# Tuning a nanobody against a bacterial ubiquinol-cytochrome c chaperone

The target is a ubiquinol-cytochrome c chaperone from a Rhodospirillaceae bacterium, or possibly one domain of it. The binder is a 126-residue nanobody.

Target sequence: MTLLDRFSTIFDKDRRRNRASAGALYACIVAAARHEHFYRVRGVPDTLDGRFELLALHVVLVCRRLAAEGPAGAAAGQHLFDVMIEDLDMNLRELGVNDPSLGRRVKEMARAFYGRCGAYAAALDGGDRPALEGAVARNLYGTLDPAPANVTWAADYIEAVAGALDRLSLPAVAAADIRFPEPGS

Starting nanobody: QVQLQESGGGLVQAGGSLTLSCAVSGLTDSDDAVGWFRQAPGKEREFVAAIRLGSGTTYYTDSVKGRFTISRDNAKNTVFLQMNSLKPEDTAVYYCAAREFAFGNGLYYENEYDYWGQGTQVTVSS

The site is mostly helical, taking in target residues around Asp49 to Glu53, Ser101 to Ala119 and Arg138 to Tyr141, plus loop residues such as Gly142 and Thr143. Numbering runs sequentially along each chain, not by an antibody scheme.

All structures here are computed, and each outcome comes from comparing predicted interfaces rather than from measurement. Every round changes the best nanobody so far, called the parent.

## Round 1: E100D and E112R

Together, E100D and E112R in CDR3 come out behind in the prediction. One shortens an acid and the other reverses a charge, but neither variant nor parent is placed reliably on the target, so contacts offer no explanation.

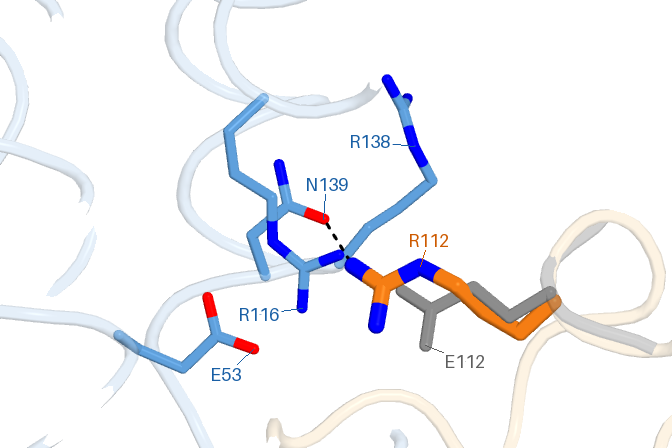
E112R near target Glu53, Arg116, Arg138 and Asn139, with the old binder laid onto the new pose (old side chain gray, new orange, target blue). Each close-up shows one of several predicted models, with close polar atoms joined by dashes; a bond that most other predictions lack is treated as absent in the text.

## Round 2: Y108W

Y108W in CDR3 is predicted to strengthen binding and is kept. The model now settles on a pose, although the larger ring only grazes target Arg138 and Gly142. So little contact hardly accounts for the gain.

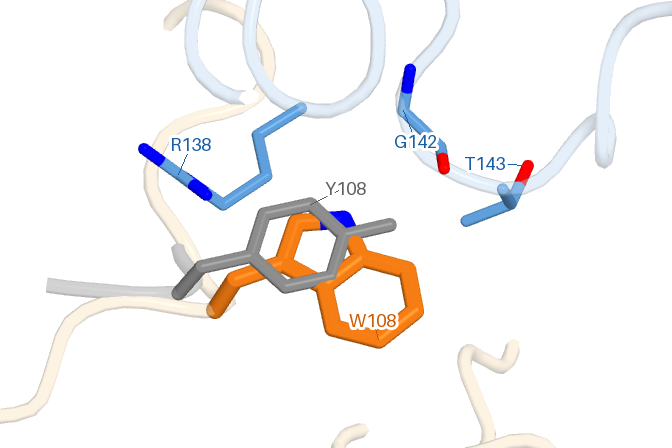
Y108W beside target Arg138, Gly142 and Thr143.

## Round 3: R52K

With R52K in CDR2, the nanobody scores above the parent, and the change stays. Arginine and lysine both form a salt bridge with target Asp49. Lysine's smaller charged tip may fit more easily, but the contacts do not distinguish them.

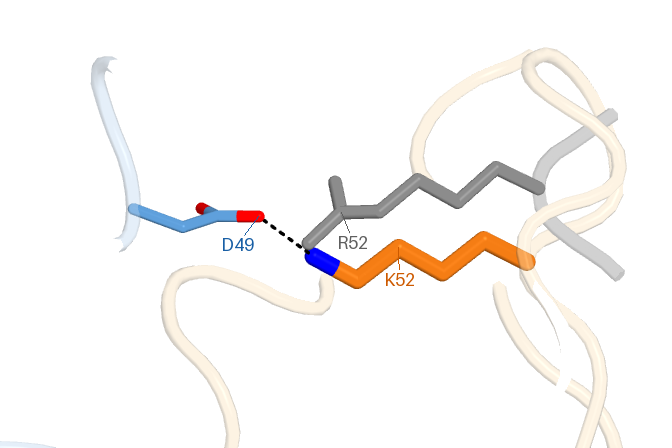
R52K next to target Asp49.

## Round 4: E112R

On its own, E112R is predicted to weaken binding. Binder Glu112 makes a backbone hydrogen bond to target Arg111. The arginine instead bonds to target Asn139 and brings its positive charge close to target Arg116, a likely source of repulsion. Other contacts shift too, and binder Asp29 loses its salt bridge with target Arg105.

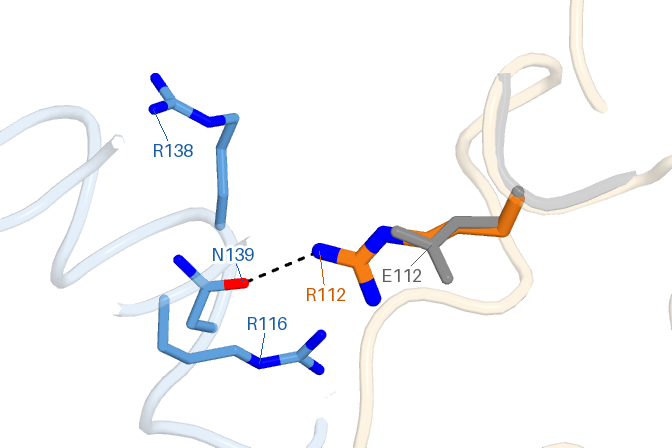
E112R near target Arg116, Arg138 and Asn139, with the old binder laid onto the new pose.

## Round 5: Y59Q and Y109N

Y59Q in CDR2 and Y109N in CDR3 together come out ahead in the prediction, and both pass to the new parent. Binder Gln59 lies against target Gly142 and Thr143 as the tyrosine does, and its amide adds a hydrogen bond to the backbone of target Arg138. Binder Asn109 gives up the tyrosine's hydrogen bond and packing with target Asn139 and just brushes Gly115.

Nearby, binder Asn105 and Leu107 gain contacts with target Thr143. The glutamine's new bond is a plausible benefit, but this round cannot separate the two changes.

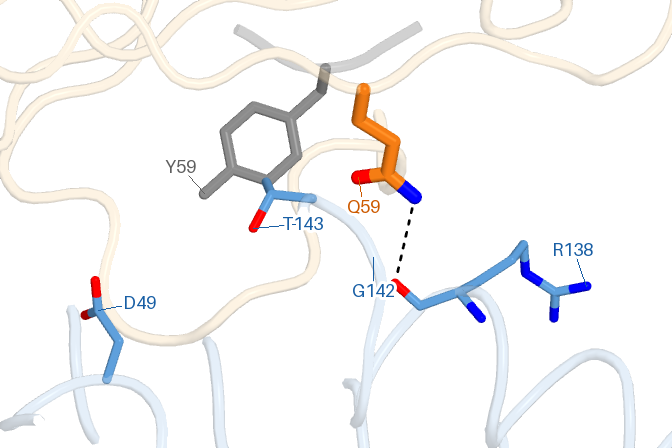
Y59Q among target Asp49, Arg138, Gly142 and Thr143.

## Round 6: F101A

The F101A variant is predicted to bind far more weakly. Binder Phe101, in CDR3, rests against target Arg104, Arg105 and Glu108, whereas alanine reaches only Glu108. Those charged side chains have long carbon stems, and losing the ring that covers them probably explains the drop.

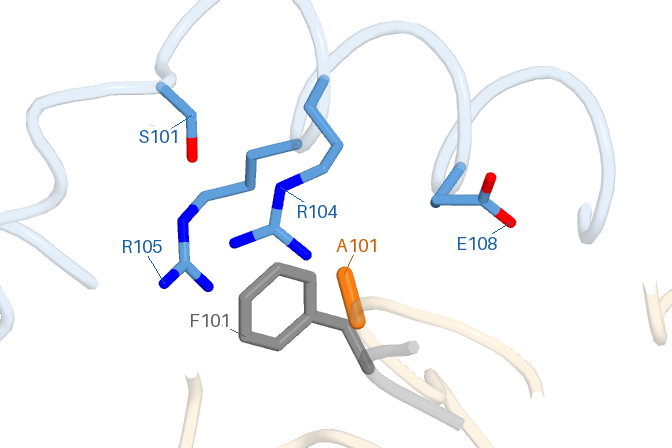
F101A facing target Ser101, Arg104, Arg105 and Glu108.

## Round 7: Q59Y and F101A

Combining Q59Y with F101A scores far below the parent. The changes remove the binder amide that bonds to target Arg138 and the ring that covers target Arg104, Arg105 and Glu108, and no dependable pose remains. F101A is already costly alone, so the share due to Q59Y is unclear.

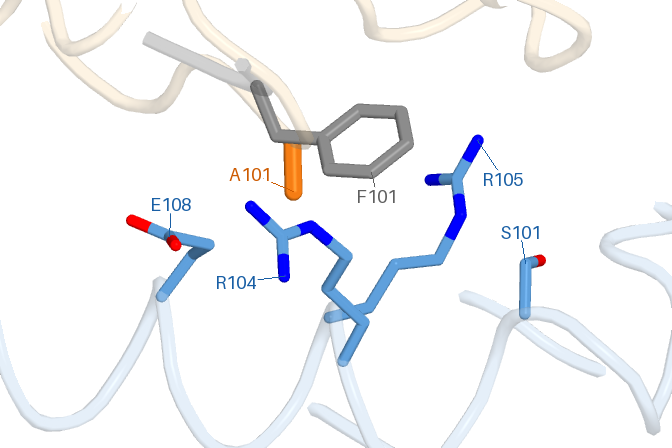
F101A with target Ser101, Arg104, Arg105 and Glu108.

## Round 8: F101A and N111I

F101A paired with N111I falls far behind in the prediction. Binder Ala101 touches target Arg105 and Glu108 but not Arg104. Binder position 111, also in CDR3, only skims target Arg111 with either side chain, so isoleucine appears to offer nothing that replaces the ring.

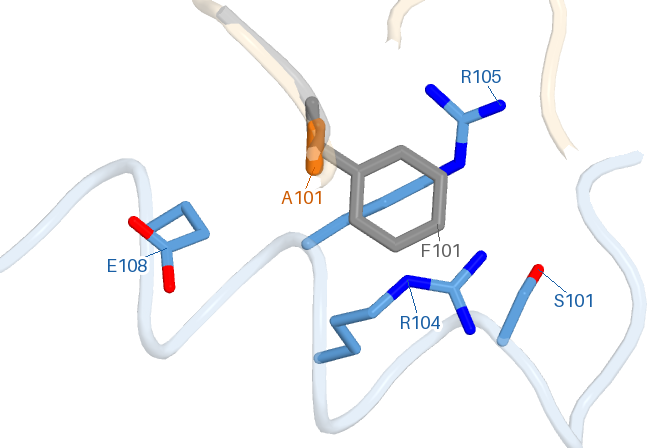
F101A alongside target Ser101, Arg104, Arg105 and Glu108.

## Round 9: F101L

F101L is predicted to weaken binding sharply. Leucine still meets target Arg104, Arg105 and Glu108, although binder Asn105 and Leu107 lose their contacts with target Thr143. Being hydrophobic seems insufficient here. A flat aromatic face may suit the arginines better than a branched chain.

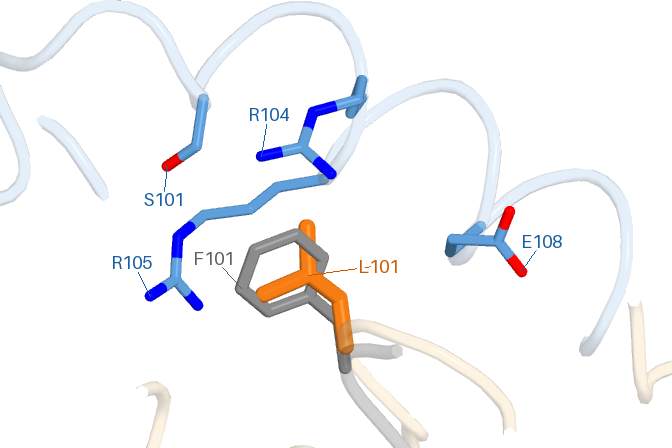
F101L against target Ser101, Arg104, Arg105 and Glu108.

## Round 10: N109Y and N111I

A nanobody carrying N109Y and N111I scores below the parent. Binder Tyr109 spreads across target Gly115, Arg116, Ala119 and Asn139, hydrogen bonding to the last, and binder Ile111 makes a backbone bond to target Arg111.

Meanwhile, binder Gln59 slips off target Gly142, and binder Asn105 and Leu107 lose their contacts with target Thr143. Richer local contacts do not guarantee a better predicted interface, and neither change can be singled out.

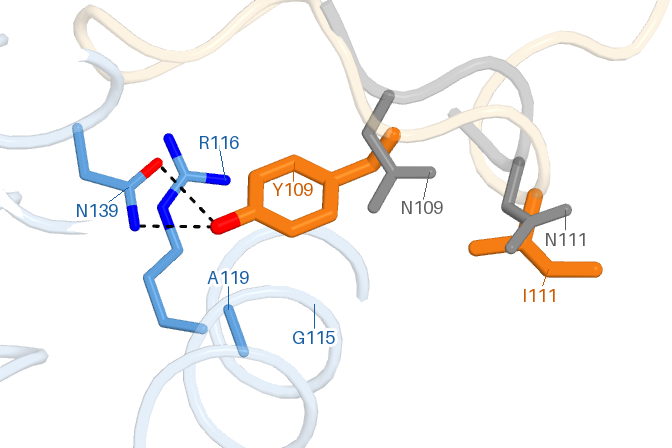
N109Y and N111I with target Gly115, Arg116, Ala119 and Asn139.

## Round 11: E100K and F103L

E100K with F103L, both in CDR3, is predicted to bind much more weakly. Binder Glu100 forms a salt bridge with target Arg104, which lysine can only lean against. Binder Phe103 contacts target Leu48, Arg105, Glu108 and Met109, while leucine touches Leu48 and Phe52.

In CDR1, binder Asp29 and Asp31 also lose their salt bridges with target Arg105. Either the charge reversal or the missing ring could be responsible.

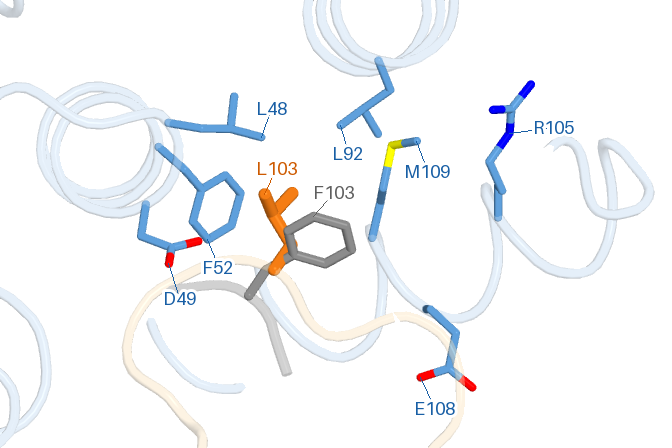
F103L among target Leu48, Asp49, Phe52, Leu92, Arg105, Glu108 and Met109.

## Round 12: E112D

Shortening the side chain with E112D comes out behind in the prediction. In this parent, binder Glu112 touches target Ala112 and forms a salt bridge with target Arg116. Aspartate keeps the backbone bond to target Arg111 but loses both of those contacts, suggesting that reach matters as well as charge.

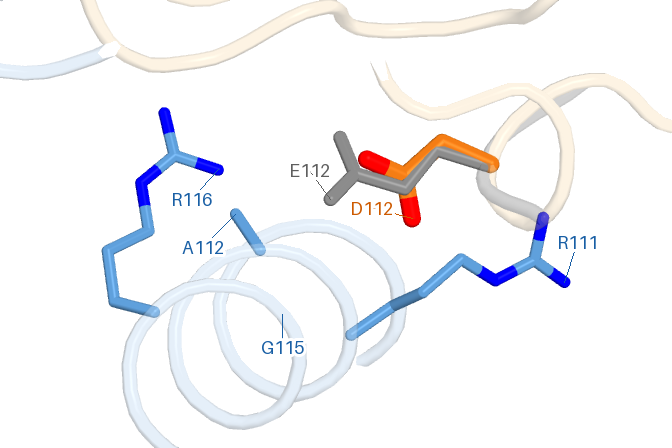
E112D near target Arg111, Ala112, Gly115 and Arg116.

## Round 13: Q59Y and F103D

Q59Y and F103D together score far below the parent, and the model finds no convincing placement. Aspartate puts a charge where binder Phe103 nestles against target Leu48 and Met109, with the acidic Glu108 close by. That looks unfavorable, but the binder also gives up Gln59, so the cause is not isolated.

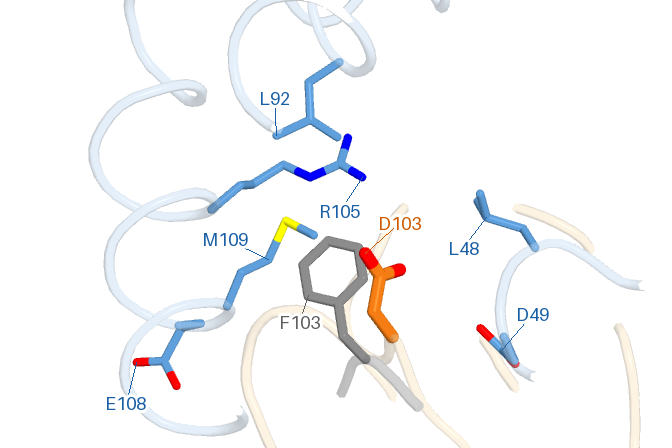
F103D with target Leu48, Asp49, Leu92, Arg105, Glu108 and Met109.

## Round 14: D114Y

The CDR3 change D114Y is predicted to weaken binding greatly. Binder Asp114 forms a salt bridge with target Arg111, despite sitting near the like charge of target Glu108. Tyrosine hardly reaches Arg111, and binder Gln59 loses its bond to target Arg138. The salt bridge seems to be worth more than the repulsion costs.

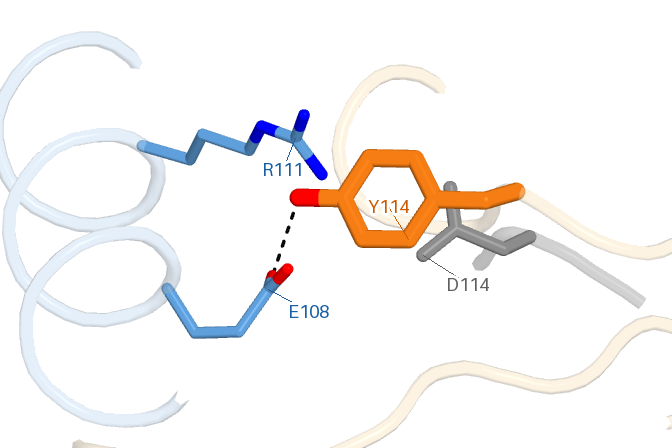
D114Y beside target Glu108 and Arg111.

## Round 15: E112I

E112I lands far behind in the prediction, with no trustworthy pose. Isoleucine cannot reproduce binder Glu112's salt bridge with target Arg116. With arginine and aspartate also behind, this position appears to favor a long acidic side chain.

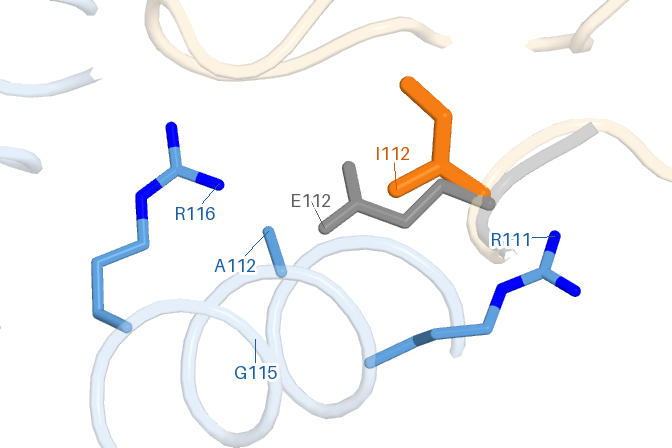
E112I near target Arg111, Ala112, Gly115 and Arg116, with the variant laid onto the earlier design's pose.

## Round 16: W108Y and N109Y

With W108Y and N109Y, the nanobody is predicted to bind more tightly and becomes the parent. Binder Tyr108 matches the tryptophan's present contacts, lying against target Arg138 and Asn139 and hydrogen bonding to Asn139. Binder Tyr109 covers target Gly115, Arg116 and Asn139, and adds its own bond to Asn139.

Binder Asn105 and Leu107 lose contacts with target Thr143, so those appear dispensable. N109Y is also part of the lower-scoring pair in round 10, which suggests that its value depends on its neighbors.

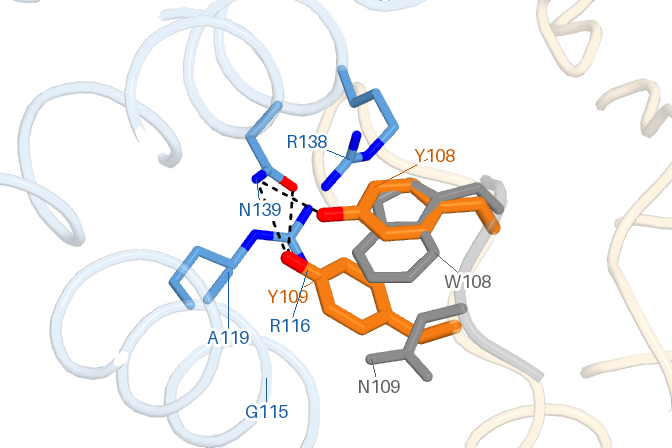
W108Y and N109Y with target Gly115, Arg116, Ala119, Arg138 and Asn139.

## Round 17: F101Y and Y109R

F101Y plus Y109R scores far below the parent. Binder Tyr101 keeps most of the ring's contacts and adds a hydrogen bond to target Arg104, though it leaves Ser101. Binder Arg109 still bonds to target Asn139, but trades the tyrosine's packing for a like charge near target Arg116. Repulsion is a reasonable suspect, although neither change is tested alone.

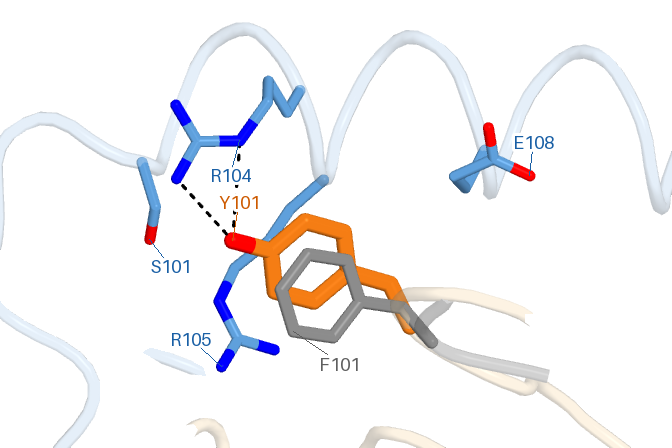
F101Y facing target Ser101, Arg104, Arg105 and Glu108.

## The best design and what the target wants

The best design comes from round 16. It scores far above the start and has a confidently predicted interface. With both CDR3 tyrosines restored, it differs from the start only by R52K and Y59Q.

Final nanobody: QVQLQESGGGLVQAGGSLTLSCAVSGLTDSDDAVGWFRQAPGKEREFVAAIKLGSGTTQYTDSVKGRFTISRDNAKNTVFLQMNSLKPEDTAVYYCAAREFAFGNGLYYENEYDYWGQGTQVTVSS

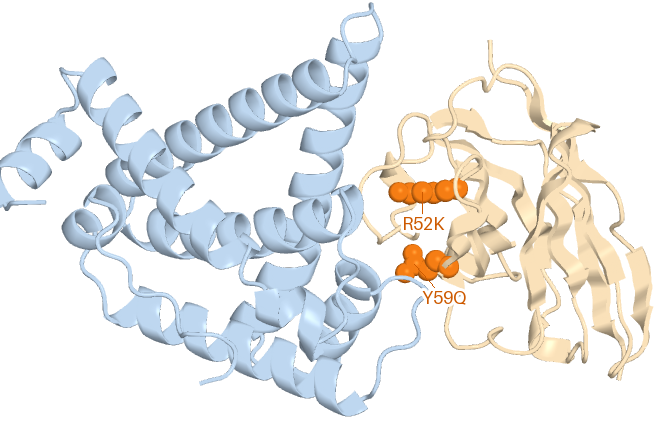
The final complex, with the target pale blue, the binder pale orange and side chains that differ from the start as orange spheres.

The predictions favor acids facing the target's arginines: binder Asp29 and Asp31 at Arg105, Glu100 at Arg104, and Asp114 at Arg111. Binder position 112 does best as glutamate, even though its bridge to target Arg116 is absent from the final model. In CDR2, they favor lysine at 52 opposite target Asp49 and, less certainly, glutamine at 59 bonding to the backbone of target Arg138.

Aromatic rings in CDR3 supply much of the packing. Binder Phe101 on target Arg104, Arg105 and Glu108 has the clearest support. Binder Phe103 on target Met109, and Tyr108 and Tyr109 around target Asn139, rest mainly on paired changes. Between them, binder residues 104 to 106 make backbone hydrogen bonds to target Asp49 and Glu53.

The predictions argue against small or aliphatic residues at binder position 101, shortening or removing the acid at 112, replacing the acid at 114 with a ring, and placing positive charge near target Arg116.